The site on this Serratia lipoprotein poses a mixed chemical problem. Its helices present greasy side chains such as Leu59, Ile123 and Met126 alongside charged ones such as Arg90, Arg109, Asp129 and Arg130, so a binder must cover the former while accommodating the latter.

Target sequence: MLTLRQTLAMILKCKNYDKTTFVRNMKRTFLICTIAISVVGCAPKPTMNQSQYQQTATLLAAVRKCNEDGNMDRTVAALGLRYLSDTMNRSYTYDPNLLQTYVAEMTTRASTSPPTKAQCNDISLMIEDRTQQIRINNENVRMQQEQINQWNSQRPVTTYCNKVGTQTFCNSY

The starting design is a helical minibinder of 68 residues: MSRLRARIAAVQEKAAENNQPLDPDELWELFRLLFSANWNGKSPEEIAEAVREFLREVAERAERRRRQ

A model of the two together, with the target as the first chain:
Amino acid sequence: MLTLRQTLAMILKCKNYDKTTFVRNMKRTFLICTIAISVVGCAPKPTMNQSQYQQTATLLAAVRKCNEDGNMDRTVAALGLRYLSDTMNRSYTYDPNLLQTYVAEMTTRASTSPPTKAQCNDISLMIEDRTQQIRINNENVRMQQEQINQWNSQRPVTTYCNKVGTQTFCNSY
Amino acid sequence: MSRLRARIAAVQEKAAENNQPLDPDELWELFRLLFSANWNGKSPEEIAEAVREFLREVAERAERRRRQ
Repeated sequence: MLTLRQTLAMILKCKNYDKTTFVRNMKRTFLICTIAISVVGCAPKPTMNQSQYQQTATLLAAVRKCNEDGNMDRTVAALGLRYLSDTMNRSYTYDPNLLQTYVAEMTTRASTSPPTKAQCNDISLMIEDRTQQIRINNENVRMQQEQINQWNSQRPVTTYCNKVGTQTFCNSY
Repeated sequence: MSRLRARIAAVQEKAAENNQPLDPDELWELFRLLFSANWNGKSPEEIAEAVREFLREVAERAERRRRQ
């Protein structure tokens, strides 16, 4: 049995010692290392909170129900589901099993209180707006690659890129 | 014109006036927030609070990016 002084001495030595038995202090060491990493590195993806789980599950259930009821085109519905999945995976850390729990709840609510045709039209318009934005981004990426290829052919090209959130838009002059 | 899309446009206009226009992903997030709130019967006050909190989070993300 270690005395309090011996325990404190062992803790103070952790800084200069290979720590095979520091499991009790791992939280403090891990916390310090985590803080240092956060200060030096890029911002990590945030963890999806309860409100974000509910919002995602609500829209997913609504899109499915709109298509089932004939109030949304099948192609638009498929795109909406794809955009939901892609955005979640790019923007958040989340638990897929927890998400499925919220989806099950919202699917039940959609059966009881389905989205109106006007609500389905609003979703469809937002999906189409996002499709257009993705096309614009893809064209900008393609033009950027062509500018890189021209630069490698040793012709100088002036390129101006603007970042809007997570997307980059480039123009060449 | 739907009231939901009009509200999204109003939030974007206000954000742009503060030199912090929402990017396409943030607009998609705002849409999910507003649609969920409306479909779940949130009051106008609850929706306004959710939008304020969302804009605060967006501003904090933008400030972190500027510091890097």

All structures and outcomes here are computed predictions, unverified by measurement. Each mutant is built on the incumbent, the best design so far, and compared with it.

## Mutant 1

Does E29A+F31L+L33E outperform the incumbent? No; predicted binding is far worse. On the binder's second helix, Glu29 hydrogen-bonds to target Tyr92, Phe31 lies against Leu59, Ile123 and Met126, and Leu33 meets Gln55. The mutant has no reliable placement, so the loss cannot be traced to one change.

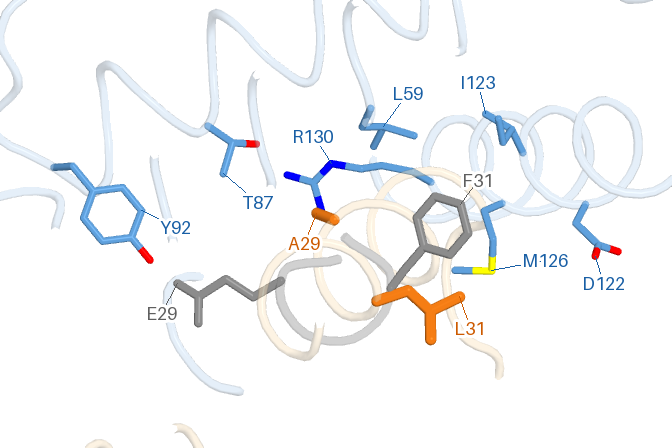
F31L and E29A overlaid on the earlier pose near target Leu59, Tyr92 and Met126, with old side chains gray, new ones orange and target residues blue. Only one of the repeated predictions is pictured each time, with dashes for its possible hydrogen bonds; some don't hold up in repeat predictions, and the text doesn't count them.

## Mutant 2

Following R5G+P24S+D25S, how does the binder compare? It is predicted to bind comparably. Gly5 gives up the salt bridge to target Asp129, and Ser25 those to Arg90 and Arg130, while Ser24 still hydrogen-bonds to Arg130. These charge pairs seem dispensable, perhaps because water competes for them.

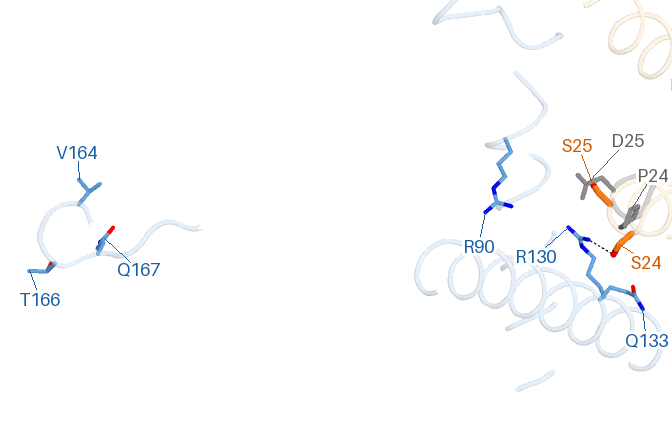
P24S and D25S beside target Arg90, Arg130 and Gln133.

## Mutant 3

Should R5G+R32Q+L33F be carried forward? No; it is expected to undermine binding severely. Binder Arg32 normally touches target Gln55 and Leu59 and hydrogen-bonds to Thr56, with Leu33 also against Gln55. No dependable pose emerges. Since R5G was tolerated in mutant 2, suspicion falls on the other changes.

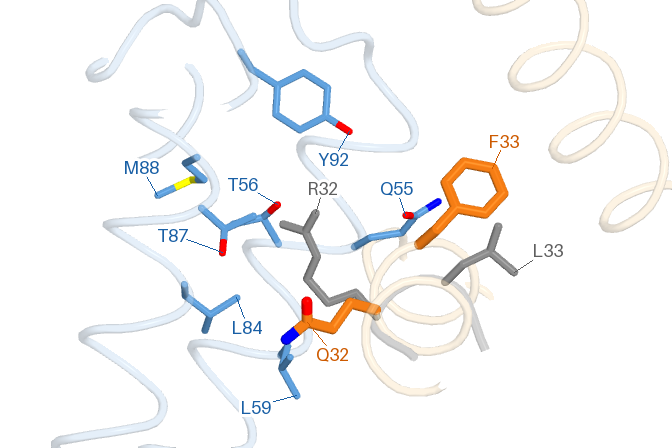
R32Q and L33F overlaid on the earlier pose near target Gln55, Thr56 and Leu59.

## Mutant 4

If the incumbent acquires R32W+F35Y+Q68P, which way does binding move? Sharply downward, the prediction says. Trp32 reaches target Leu84 and Thr87 but loses Gln55 and the Thr56 hydrogen bond. Tyr35 brings a hydroxyl among Leu59, Ala62 and Ile123 and loses Gln119; position 68 hardly participates. The binder's Trp28 and Trp39 also shed contacts, suggesting that added bulk disturbs the fit.

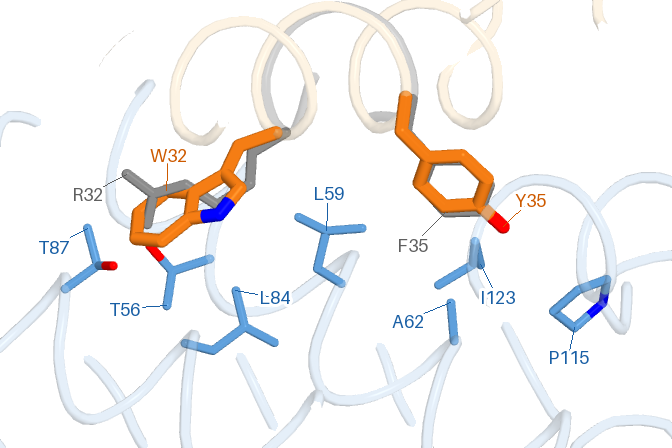
R32W and F35Y among target Thr56, Leu59, Ala62 and Ile123.

## Mutant 5

Imagine a binder differing only by F35P+Q68R: how would its affinity compare? Predicted affinity is much lower, and the binder's placement is uncertain. Phe35 covers target Thr58, Leu59, Ala62, Gln119 and Ile123. Proline removes that ring and tends to break helices, making it a likelier cause than the change at the tail.

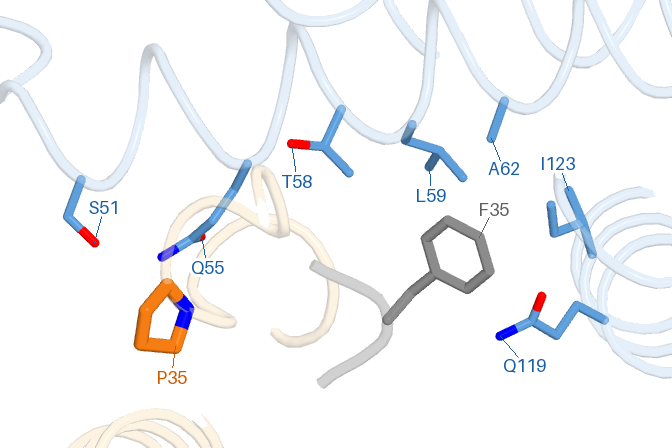
F35P overlaid on the earlier pose near target Leu59, Ala62 and Ile123.

## Mutant 6

Would D25I+F31E leave binding intact or alter it? Modelled binding alters greatly, for the worse. Ile25 forfeits the salt bridges, as the tolerated Ser25 did. Glu31 keeps target Met126 but loses Leu59 and Ile123, and sits near the like-charged Asp129. The pose shifts, plausibly because a carboxylate suits this greasy patch poorly.

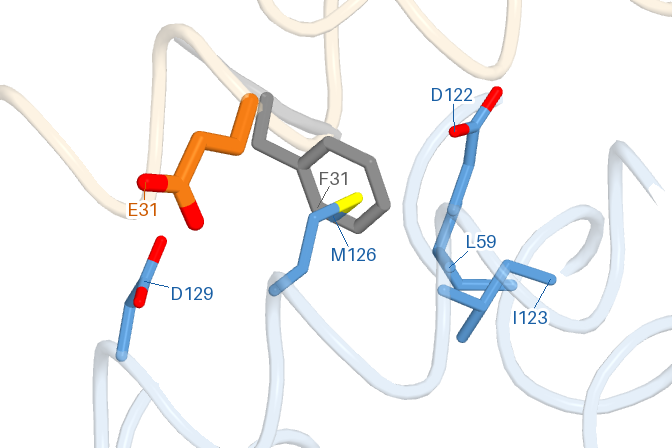
F31E near target Leu59, Ile123, Met126 and Asp129.

## Mutant 7

Does R5E+N40D outperform the incumbent? No; it is predicted to fall far short, without a trustworthy pose. Replacing the binder's Arg5 with glutamate could turn attraction to target Asp129 into repulsion. Asp40 replaces a hydrogen-bond partner of Arg109 and might seem to suit that positive residue, so the cause remains unsettled.

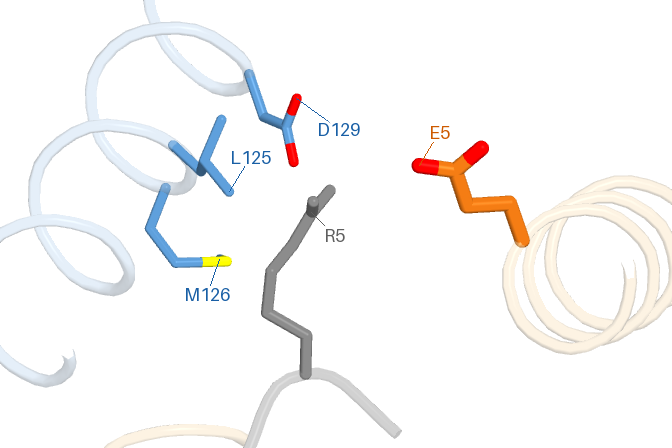
R5E overlaid on the earlier pose near target Leu125, Met126 and Asp129.

## Mutant 8

Following D23W+N40Q, how does the binder compare? Computed binding is about the same. Binder loop position 23 makes no lasting contact with either side chain. The longer Gln40 loses the hydrogen bond to target Arg109 and only grazes it and Thr58, so that bond appears optional.

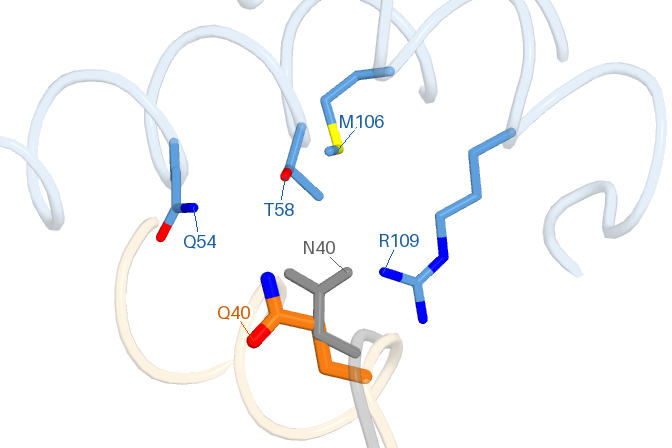
N40Q beside target Thr58 and Arg109.

## Mutant 9

Should W28F+S36A be carried forward? Yes; it is predicted to boost binding, and this mutant becomes the incumbent. Phe28 keeps target Leu59, Tyr83 and Thr87, trading Ile127 and Arg130 for Leu84 and Met126. Ala36 meets Gln55 and Thr58 as serine did, and binder Asp25 and Glu29 gain hydrogen bonds to Thr87 and Ser91. The smaller ring may seat better and alanine may steady the helix, but neither change is tested alone.

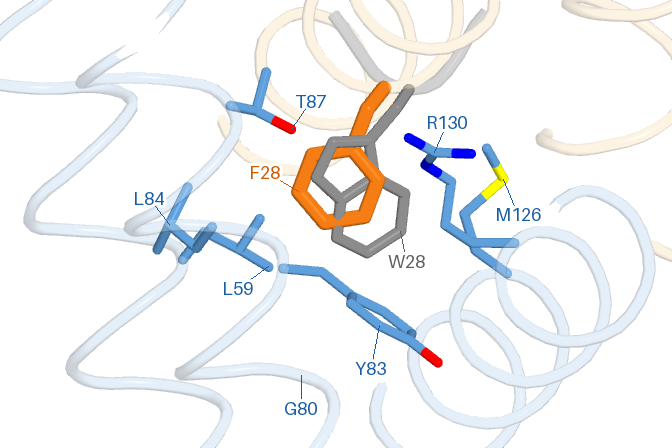
W28F among target Leu59, Tyr83, Leu84, Thr87 and Met126.

## Mutant 10

If the incumbent acquires L27N+W39Y+E57M, which way does binding move? Upward, by prediction, making this the new incumbent. Tyr39 retains target Thr58, Pro115 and a hydrogen bond to the Ser113 backbone, exchanging Ala62 and Ala110 for Arg109. Asn27 drops faint contacts, and Met57, on the third helix, loses a hydrogen bond to Gln52. Binder Leu4 gains Asp122, and Asn40 bonds to Thr58. Tyrosine may suit this partly polar edge, though the three changes share the credit.

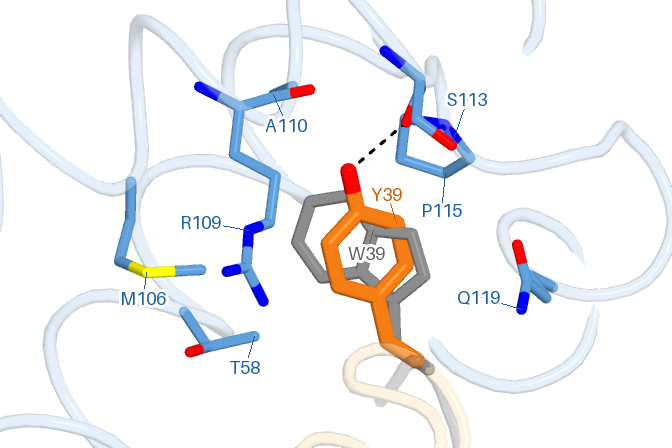
W39Y beside target Thr58, Arg109, Ser113 and Pro115.

## Mutant 11

Imagine a binder differing only by R5Q+R32T+Q68A: how would its affinity compare? Predicted affinity is roughly unchanged. Gln5 loses the salt bridge to target Asp129, and Ala68 remains marginal. Thr32 loses Thr56 but still touches Gln55 and Leu59, so arginine seems unnecessary there.

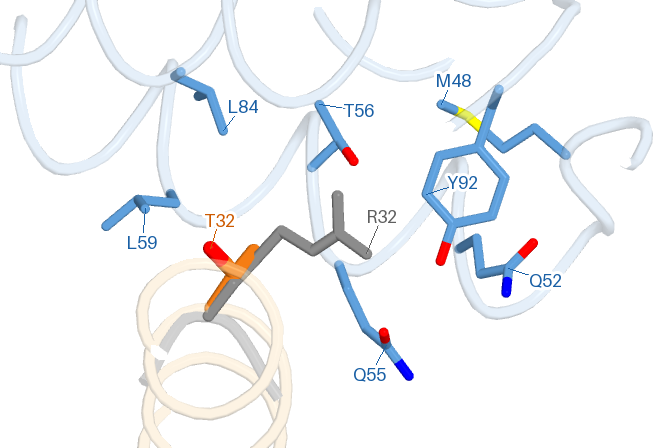
R32T near target Gln55, Thr56 and Leu59.

## Mutant 12

Would E17R+P24L+A37L leave binding intact or alter it? It is expected to stay intact. Binder position 17 remains off the interface, and Leu37 only brushes target Gln55. Leu24 rests against Gln133 and bonds to Arg130 through its backbone, but contacts lost by binder Phe28, Phe31 and Tyr39 may offset these gains.

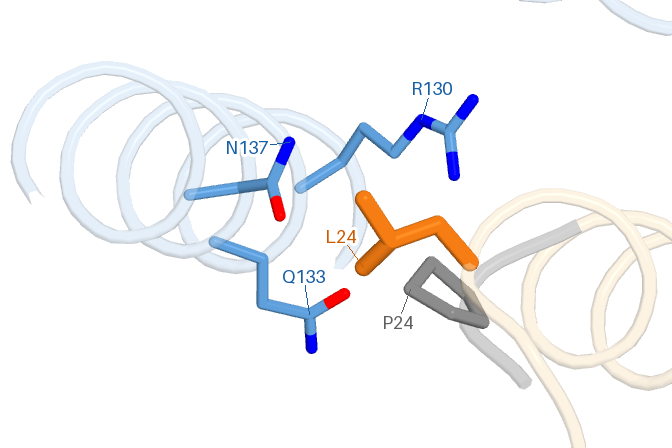
P24L beside target Arg130 and Gln133.

## Mutant 13

Does P24K+F31L+N38I outperform the incumbent? No; predicted performance is on par. Lys24 meets target Arg130 and Ile134 but approaches the like-charged Arg90, while Ile38 stays peripheral. Leu31 preserves contact with Leu59, Ile123 and Met126, suggesting that a hydrophobic side chain suffices. That points toward the other changes in mutant 1, although the background differs.

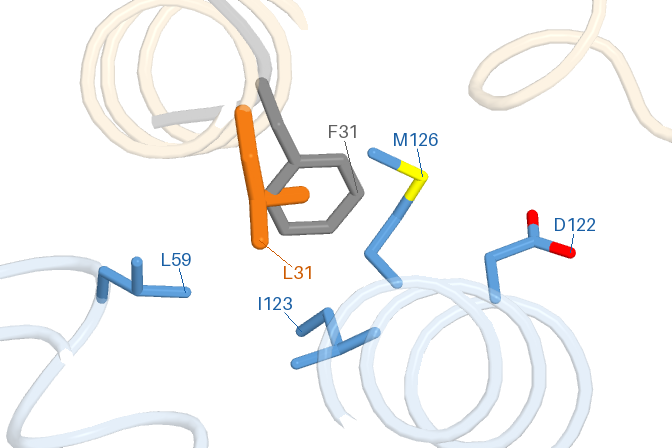
F31L against target Leu59, Ile123 and Met126.

## Mutant 14

Following R5A+E29L+R61A, how does the binder compare? Modelled binding is similar. Ala5 leaves the interface, and binder positions 29 and 61 both lose hydrogen bonds to target Tyr92. Compensation may come from Leu29 lying against Thr87, Met88 and Tyr92, and from Arg32 bonding to Gln55 and Tyr92.

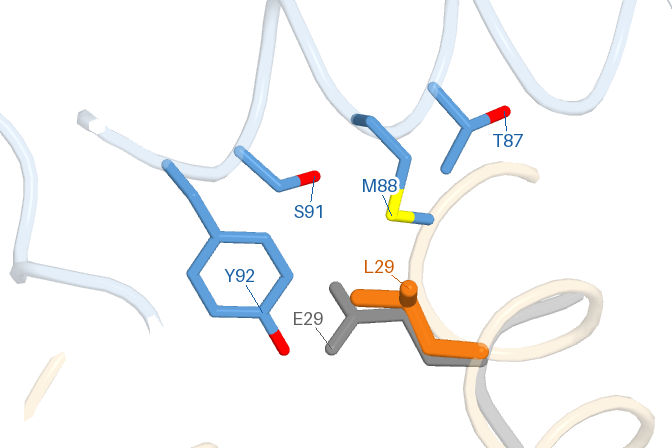
E29L beside target Thr87, Met88 and Tyr92.

## Mutant 15

Should L33N+R61Y+Q68K be carried forward? No; predicted binding drops steeply, and no convincing pose is found. Binder Arg61 bonds to target Tyr92 but was expendable in mutant 14, and Gln68 is marginal. Every mutant replacing Leu33 has lost its pose, always with other changes present. Its modest contact with Gln55 hardly explains this; it may support the binder's fold.

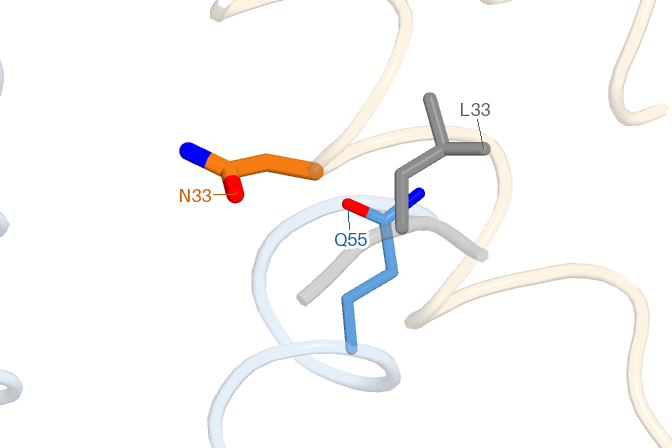
L33N overlaid on the earlier pose beside target Gln55.

## Mutant 16

If the incumbent acquires A36L+Y39R, which way does binding move? Far downward, most likely, in the prediction. Arg39 bonds to target Gln119 and the Ser113 backbone, but abandons Thr58 and Pro115 and brings positive charge near Arg109. Leu36 extends to Gln54, while binder Phe28 and Arg32 lose contacts. Repulsion, crowding or both could be responsible.

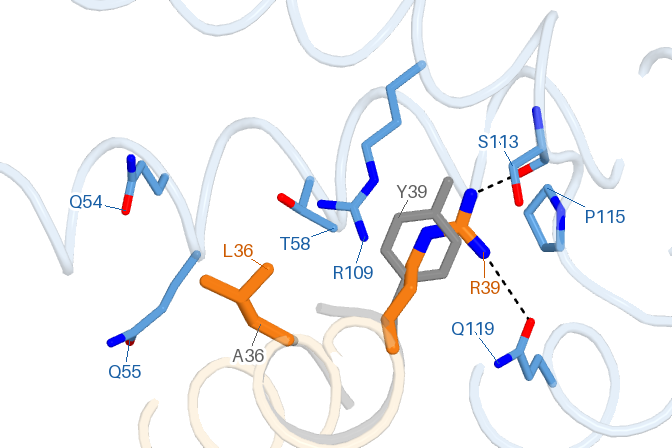
Y39R and A36L near target Gln55, Thr58, Arg109 and Pro115.

## What the target wants

The best design is mutant 10, which carries L27N+W28F+S36A+W39Y+E57M and is predicted to bind far better than the start.

Final sequence: MSRLRARIAAVQEKAAENNQPLDPDENFELFRLLFAANYNGKSPEEIAEAVREFLRMVAERAERRRRQ

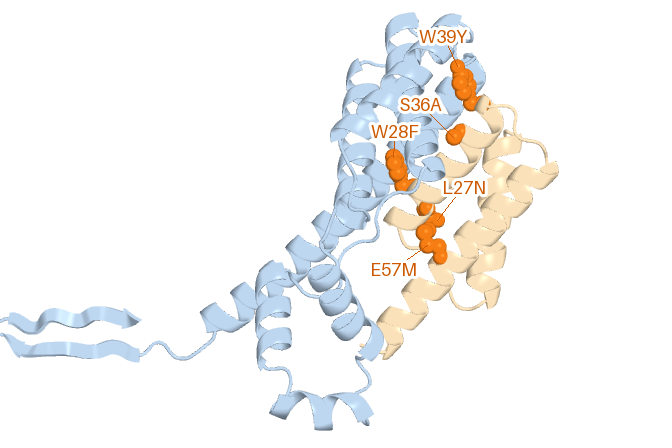
The final complex, with the target pale blue, the binder pale orange and the changed side chains as orange spheres.

The predictions favor a helix presenting a hydrophobic face at binder positions 28, 31 and 35 to target Leu59, Ile123, Met126 and their neighbors. Phenylalanine serves at all three, and leucine is tolerated at 31. They also favor a small residue at 36, against Gln55 and Thr58, and an aromatic at 39, by Pro115, with tyrosine in the best design. Position 32 accepts arginine or threonine, and Leu33 is prudently kept.

The surrounding polar contacts, from binder positions 5, 25, 29, 40 and 61, look negotiable. The features to avoid, inferred from mutants with several changes, are acids near target Asp129, positive charge near Arg109, proline or tyrosine at binder position 35, and added bulk at 32 or 36.